A glutamate on a surface loop of human myosin phosphatase Rho-interacting protein (MPRIP) marked the site studied here, beside strands bearing aromatic side chains and an arginine. The binder was a 124-residue nanobody. Every structure and binding outcome below came from computation, and none was measured.

Target sequence: KPIYGGWLLLAPDGTDFDNPVHRSRKWQRRFFILYEHGLLRYALDEMPTTLPQGTINMNQCTDVVDGEGRTGQKFSLCILTPEKEHFIRAETKEIVSGWLEMLMVYPR

Starting nanobody: EVQLVESGGGLVQPGGSLRLSCAASGFAFSSYSMAWYRQAPGKGRELVARIYSGGSTYYADSVKGRFTISRDNAKNTLYLQMNSLRPEDTAVYYCAAKLYKGMIDFTEDAYDYWGQGTLVTVSS

Here is the predicted structure of the unmutated complex.
């Protein structure tokens, strides 16, 4: 059951913000859906049956932290999992704060 | 100020075609899901077609194969191509727009903005 959603910018997989070439990469506009069971999926549009570009298992998430120090971007978050770091960015403080509240319940 | 302005309605014979347009302004059109609804005299408003921001579509069974919804994000315009028109397609056609964000419910049929409608009459 979907419970939360919206457009966010997602940093390309494998972005290293200490690498200047990576810092010039375009963030990807994706529609995120958080499901009640902890799946966070993202796709190219808001239709829930659209084939997702990727997923993040929030049940494996170890932390959700402010991303500005790492990314240099306001309104960004870092979602930490054992496999990799995911960086998302919202247009406003209100949007990112709503996402933080929804996602913070998962880290242990 | 948000505006949705439908045009292209008119009188057409059964089997004919019409193309409806909906000009949008005052919001970020490319992020919104768009839809066409219609209301025949004495009846409730019903969904005709949806098009999501990425181009995925949904059609009511009564219009599948005859109607095509499309959008041009550069022109902020929604379209409905109506072919093989039947008398039962007679209705006022409305453009609607919705942005999905925050707490979401995909089963909800509440749209944020509505146009004033354009009349399509299919008659001999």
């Amino acid at each position: 059951k979907p419970i939360y959603g919206g457009w966010l910018l997602l940093a390309p997989d494998g972005t290293d913000f200490d690498n200047p070439v990576h810092r010039s990469r375009k963030w990807q506009r994706r529609f995120f859906i958080l499901y009640e069971h902890g799946l966070l999926r993202y796709a190219l549009d808001e239709m829930p049956t659209t084939l997702p570009q990727g997923t993040i298992n929030m049940n494996q998430c170890t932390d959700v932290v402010d991303g500005e120090g790492r990314t240099g971007q306001k309104f960004s978050l870092c979602i930490l999992t054992p496999e990799k770091e995911h960086f998302i960015r919202a247009e406003t403080k209100e949007i990112v704060s709503g996402w933080l509240e929804m996602l913070m319940v998962y880290p242990r | 100020e948000v505006q949705l302005v439908e045009s292209g309605g008119g009188l057409v014979q059964p089997g004919g075609s019409l193309r409806l347009s909906c000009a949008a302004s005052g919001f970020a059109f490319s992020s919104y899901s768009m839809a066409w609804y219609r209301q025949a005299p004495g009846k409730g408003r019903e969904l005709v077609a949806r098009i999501y921001s990425g181009g995925s579509t949904y059609y009511a069974d009564s219009v599948k194969g005859r109607f095509t919804i499309s959008r041009d994000n550069a022109k902020n315009t929604l379209y409905l191509q109506m072919n093989s028109l039947r008398p039962e397609d007679t209705a006022v056609y409305y453009c609607a727009a919705k942005l999905y964000k925050g707490m979401i419910d995909f089963t909800e049929d509440a749209y944020d903005y509505w146009g004033q409608g354009t009349l399509v009459t299919v008659s001999s």

Residues were numbered sequentially along each chain, without an antibody numbering scheme. Each variant was compared with the parent sequence, meaning the best design up to that point.

## Variant 1: Tyr100 to Trp

Tyr100, in the binder's CDR3, lay against target Phe31 and Glu46 and was mutated to Trp. In this variant, predicted recognition of the target was far poorer. No reliable bound arrangement emerged, so new contacts could not be read. The larger indole may not have fitted the space that held the phenol ring. Tyr100 was kept.

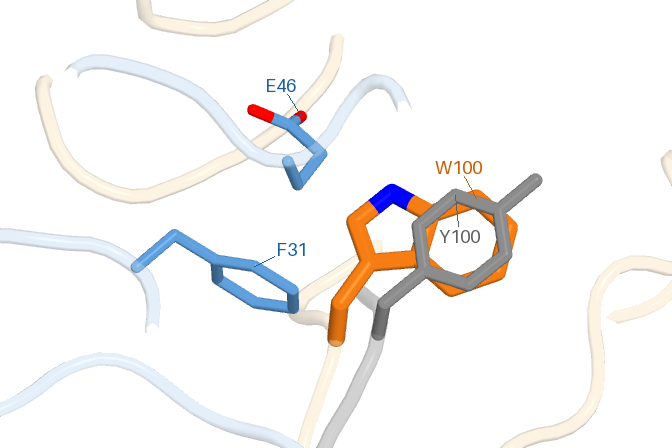
Binder Tyr100 to Trp, with the old side chain in gray, the new one in orange, and target Phe31 and Glu46 in blue. Dashes in these pictures mark polar contacts in a single prediction; the description keeps to bonds found in a majority of the models.

## Variant 2: Met103 to His

Met103 in CDR3 touched target Tyr4 and Met102. Modeling suggested that, upon mutation to His, the binder retained about the same affinity. The imidazole reached both target residues, which may explain the tolerance, although binder Ser33 lost its backbone hydrogen bond to target Glu46 and binder Ser56 left target Met47. The mutation was not carried forward.

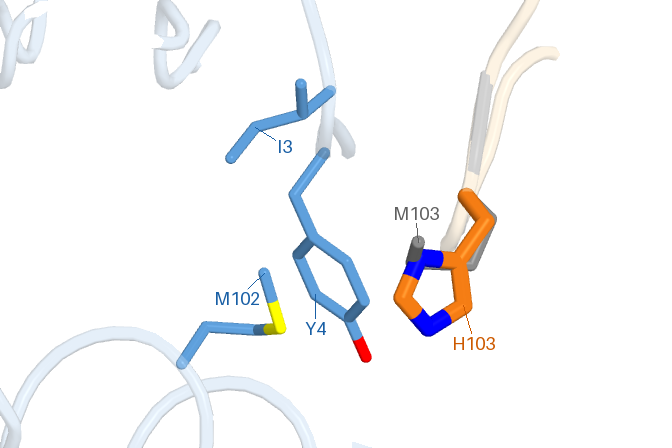
Binder Met103 to His, beside target Ile3, Tyr4 and Met102.

## Variant 3: Met103 to Lys

The same binder methionine, resting on target Tyr4 and Met102, was changed to Lys. Here the mutation raised predicted binding, and Lys103 entered the parent sequence. It kept only the Tyr4 contact, so the contacts did not explain the gain. Possibly a flexible chain with a charged tip suited a partly exposed position.

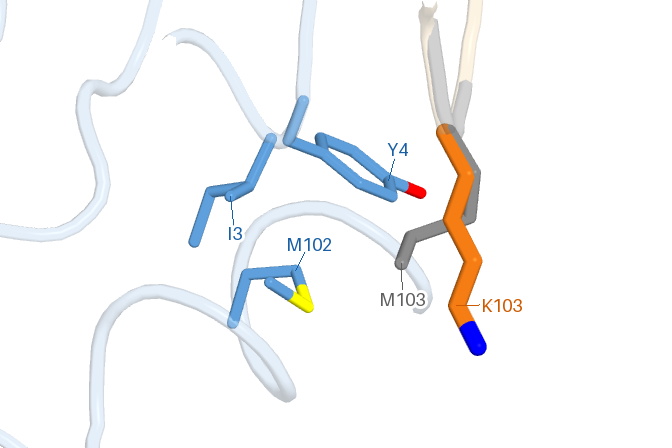
Binder Met103 to Lys, beside target Ile3, Tyr4 and Met102.

## Variant 4: Ser53 to Val

Ser53 in CDR2 held target Glu46 through both backbone and side-chain hydrogen bonds. Engineered into the parent sequence, the Ser53 to Val mutation loosened modelled binding and was dropped.

Valine kept only the backbone bond. Binder Ser31 also lost its hydrogen bond to target Arg29, binder Ser33 its backbone bond to Glu46, and binder Ile104 its contact with target Pro2. New packing of binder Lys101 on target Ile95 and binder Phe106 on target Phe31 did not compensate. The likely cost was placing a nonpolar group where a hydroxyl had served the carboxylate.

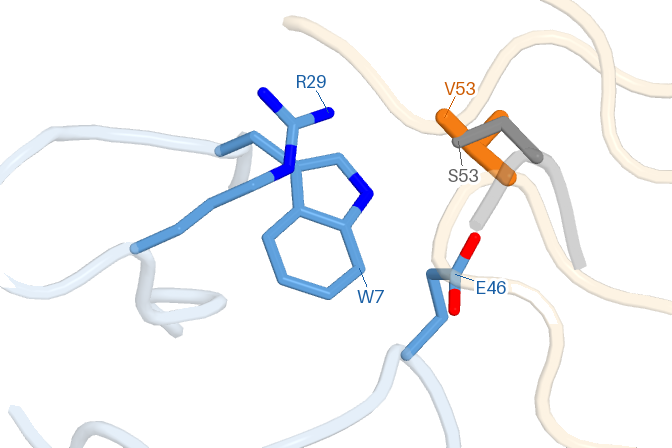
Binder Ser53 to Val, with the old binder laid onto the new pose, near target Trp7, Arg29 and Glu46.

## Variant 5: Gly102 to Leu

Gly102 in CDR3, whose backbone hydrogen-bonded to that of target Gly5, was replaced with Leu. The computed binding call was a large loss. The complex could not be modelled with confidence, and Gly102 stayed. Such a close approach between main chains probably left no room for a bulky side chain.

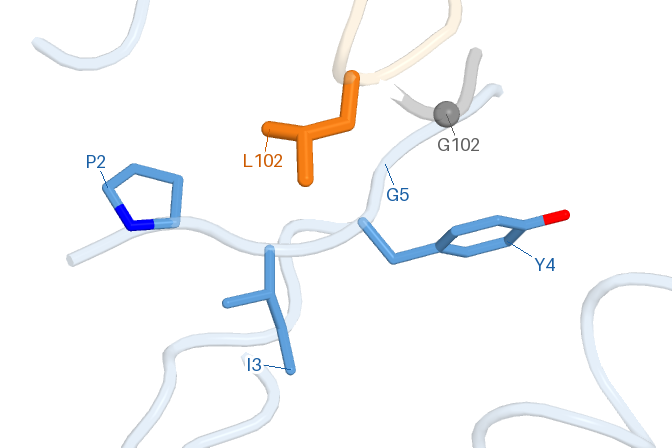
Binder Gly102 to Leu, with the old binder laid onto the new pose, near target Pro2, Ile3, Tyr4 and Gly5.

## Variant 6: Ile104 to Tyr

Ile104 in CDR3 nestled among target Pro2, Tyr4, Gly5 and Ile33. In the Ile104 to Tyr variant, predicted recognition of the target was much poorer. No trustworthy placement was found, and isoleucine was retained. A long aromatic side chain with a polar tip may have overfilled a patch suited to a compact aliphatic one.

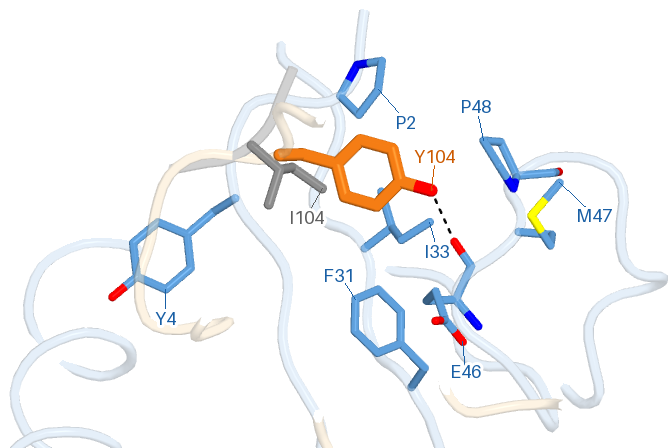
Binder Ile104 to Tyr, among target Pro2, Tyr4, Phe31, Ile33, Glu46, Met47 and Pro48.

## Variant 7: Ser33 to Thr

Ser33 in CDR1 made backbone and side-chain hydrogen bonds to target Glu46. Modeling suggested that, upon mutation to Thr, the binder gained a little affinity, and Thr33 was carried forward. The same bonds persisted, leaving no contact change to explain the gain. The branched side chain may have held the hydroxyl more steadily.

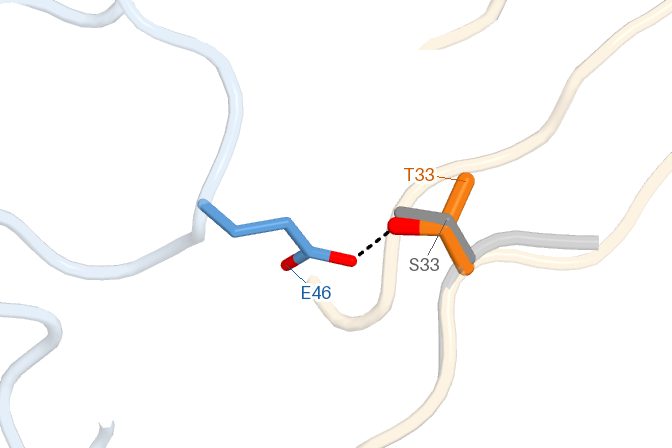
Binder Ser33 to Thr, next to target Glu46.

## Variant 8: Lys101 to Gln and Lys103 to Glu

In CDR3, Lys101 only grazed target Gly5 and Gly6, while Lys103 leaned on target Tyr4. They became Gln and Glu, respectively. Here the pair kept predicted binding roughly steady, and neither was adopted. Gln101 reached target Ile95, and Glu103 stayed on Tyr4. A positive charge at 103 therefore seemed dispensable, although opposing effects of the two mutations could have cancelled.

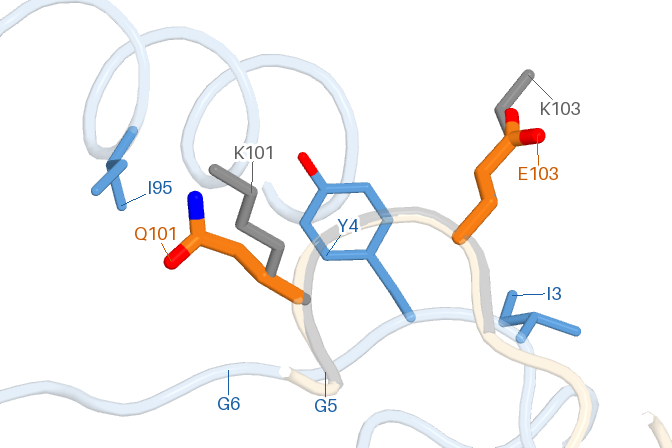
Binder Lys101 to Gln and Lys103 to Glu, with target Ile3, Tyr4, Gly5, Gly6 and Ile95.

## Variant 9: Ser31 to Asp and Lys101 to Arg

Ser31 in CDR1 had a backbone hydrogen bond to target Trp7 and a hydrogen bond to target Arg29, while binder Lys101 skimmed target Gly5 and Gly6. Engineered together into the parent sequence, Ser31 to Asp and Lys101 to Arg slightly tightened modelled binding. Both were kept.

Asp31 preserved the backbone bond, packed against Trp7 and formed a salt bridge with Arg29. Arg101 settled against target Ile95. Either the charge pairing or the added packing could have helped, and neither mutation was tested alone.

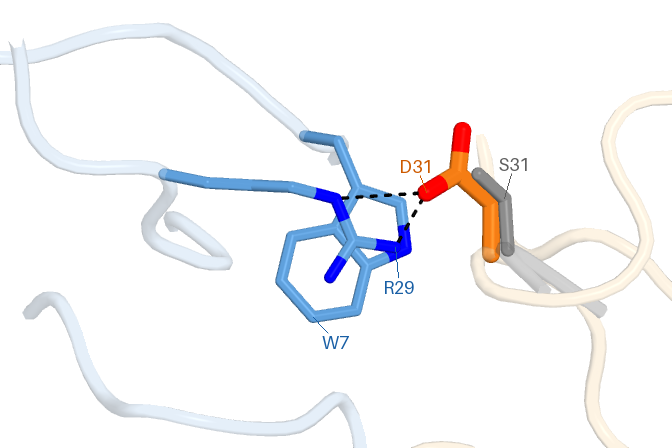
Binder Ser31 to Asp, with target Trp7 and Arg29.

## Variant 10: Gly102 to Leu

Binder Gly102, still bonded to the backbone of target Gly5, was again mutated to Leu, now alongside Asp31, Thr33 and Arg101. The computed binding call was once more a large loss, with no dependable bound structure. Glycine stayed. The repeat suggested a local constraint of space or backbone shape that the intervening mutations had not relieved.

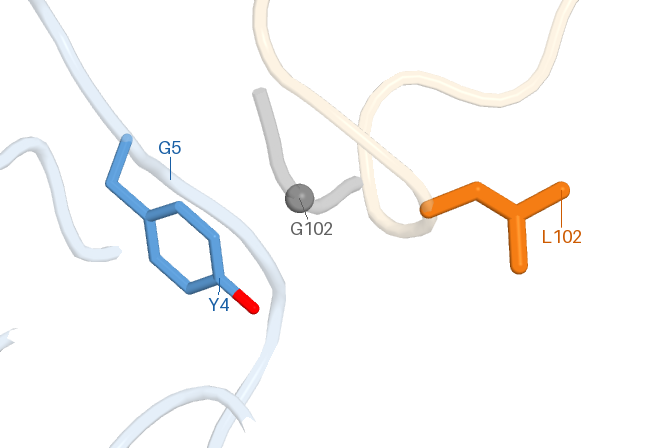
Binder Gly102 to Leu, beside target Tyr4 and Gly5.

## Variant 11: Asp31 to Tyr

Binder Asp31 contacted target Trp7 and paired its charge with target Arg29. In the Asp31 to Tyr variant, predicted recognition of the target was essentially intact. Tyr31 kept the backbone bond to Trp7 and lay against both residues, while binder Ser30 gained a hydrogen bond to Arg29. These contacts apparently made up for the salt bridge. Asp31 remained in the parent sequence.

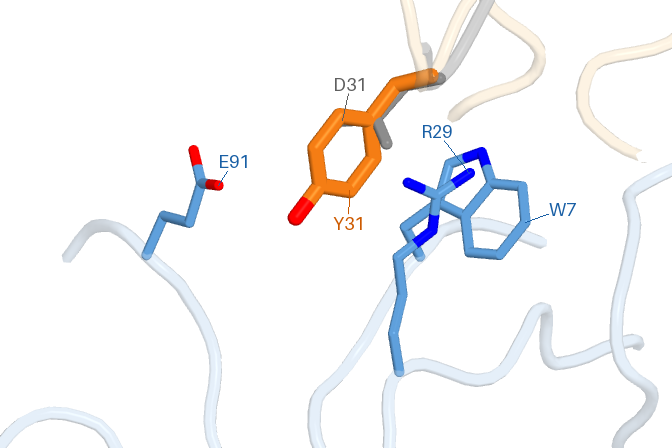
Binder Asp31 to Tyr, with target Trp7, Arg29 and Glu91.

## Variant 12: Phe106 to Tyr

Phe106 in CDR3 sat against target Pro2, Ile33 and Pro48. Modeling suggested that, upon mutation to Tyr, the binder gained affinity, and Tyr106 joined the parent sequence. The ring kept its packing and added a hydrogen bond to the backbone of target Glu46. The hydroxyl probably supplied a polar anchor without disturbing the hydrophobic fit.

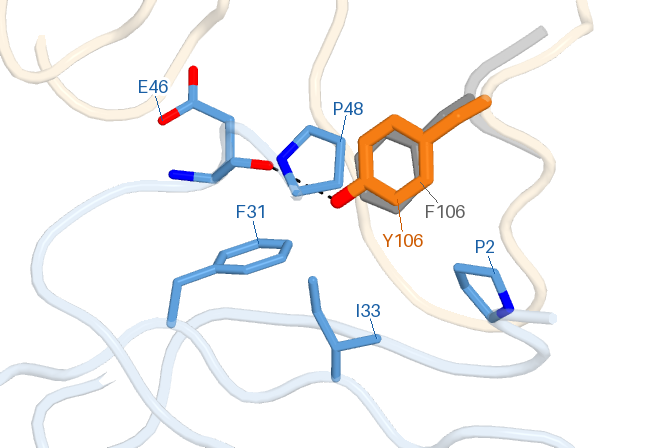
Binder Phe106 to Tyr, among target Pro2, Phe31, Ile33, Glu46 and Pro48.

## Variant 13: Tyr32 to His

Tyr32 in CDR1, which made only glancing contact with target Glu46, was changed to His. Here the mutation sharply lowered predicted binding and was discarded. No convincing complex resulted, and so slight a contact did not explain the loss. Tyr32 may instead have supported the binder's own loops, positioning its neighbours Asp31 and Thr33.

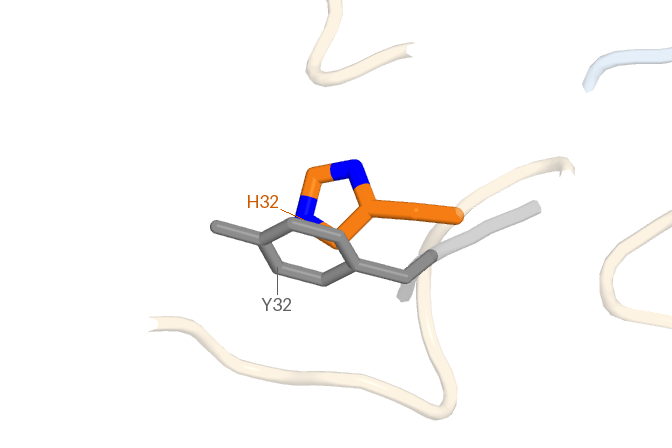
Binder Tyr32 to His, with no target residue close enough to be drawn.

## Variant 14: Thr33 to Tyr and Ser53 to Gly

Thr33 in CDR1 and Ser53 in CDR2 both hydrogen-bonded to target Glu46. Engineered into the parent sequence, Thr33 to Tyr and Ser53 to Gly together loosened modelled binding, and neither was kept.

Tyr33 hardly reached Glu46, while Gly53 made backbone bonds to it and to target Arg29. Binder Tyr52 shifted from Glu46 to target Asp45, binder Ser56 bonded to Asp45, and binder Ser30 gained a backbone bond to Arg29. Binder Lys103 left target Tyr4. Losing the small hydroxyl side chains around Glu46 was the likely cause, though the two mutations' shares could not be separated.

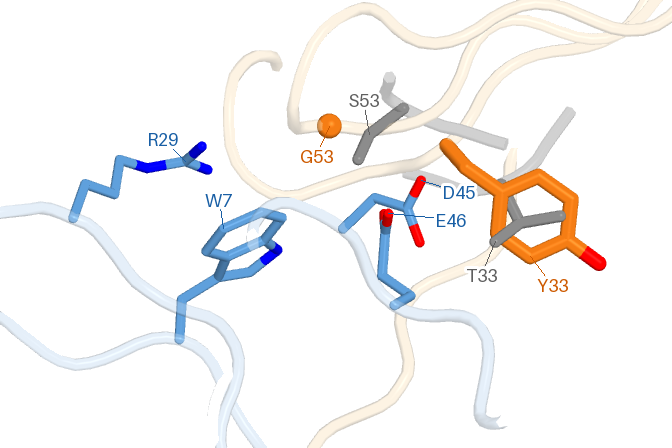
Binder Thr33 to Tyr and Ser53 to Gly, with target Trp7, Arg29, Asp45 and Glu46.

## The resulting design

Variant 12 was the best overall, differing from the start by Asp31, Thr33, Arg101, Lys103 and Tyr106. Its predicted binding was far better than that of the starting nanobody, and its interface was modelled with moderate confidence.

Final sequence: EVQLVESGGGLVQPGGSLRLSCAASGFAFSDYTMAWYRQAPGKGRELVARIYSGGSTYYADSVKGRFTISRDNAKNTLYLQMNSLRPEDTAVYYCAAKLYRGKIDYTEDAYDYWGQGTLVTVSS

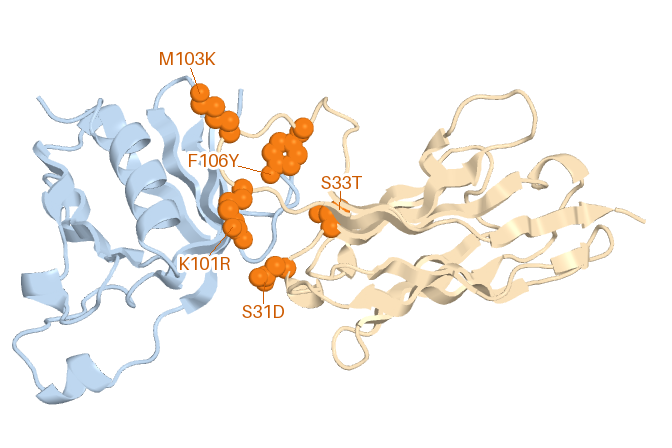
The whole final complex, with the target in pale blue, the binder in pale orange, and side chains that differ from the start as orange spheres.

The predictions favored a binder that surrounded target Glu46, with small hydroxyl side chains at binder positions 33 and 53, packing from Tyr52 and Tyr100, and a Tyr106 hydroxyl reaching its backbone. Along target Pro2 to Gly5, they favored binder Gly102 and a compact, hydrophobic Ile104, which in the final model made backbone bonds to target Gly5 and Ile3, respectively.

Other binder positions allowed more choice. Asp and Tyr at 31 served about equally against target Trp7 and Arg29. Lys was preferred to Met at 103, beside target Tyr4, and either Arg or Gln at 101 reached target Ile95. The predictions argued against added bulk at 100, 102 and 104, against removing the hydroxyl partners of Glu46, and against treating Tyr32 as free to change because it scarcely met the target.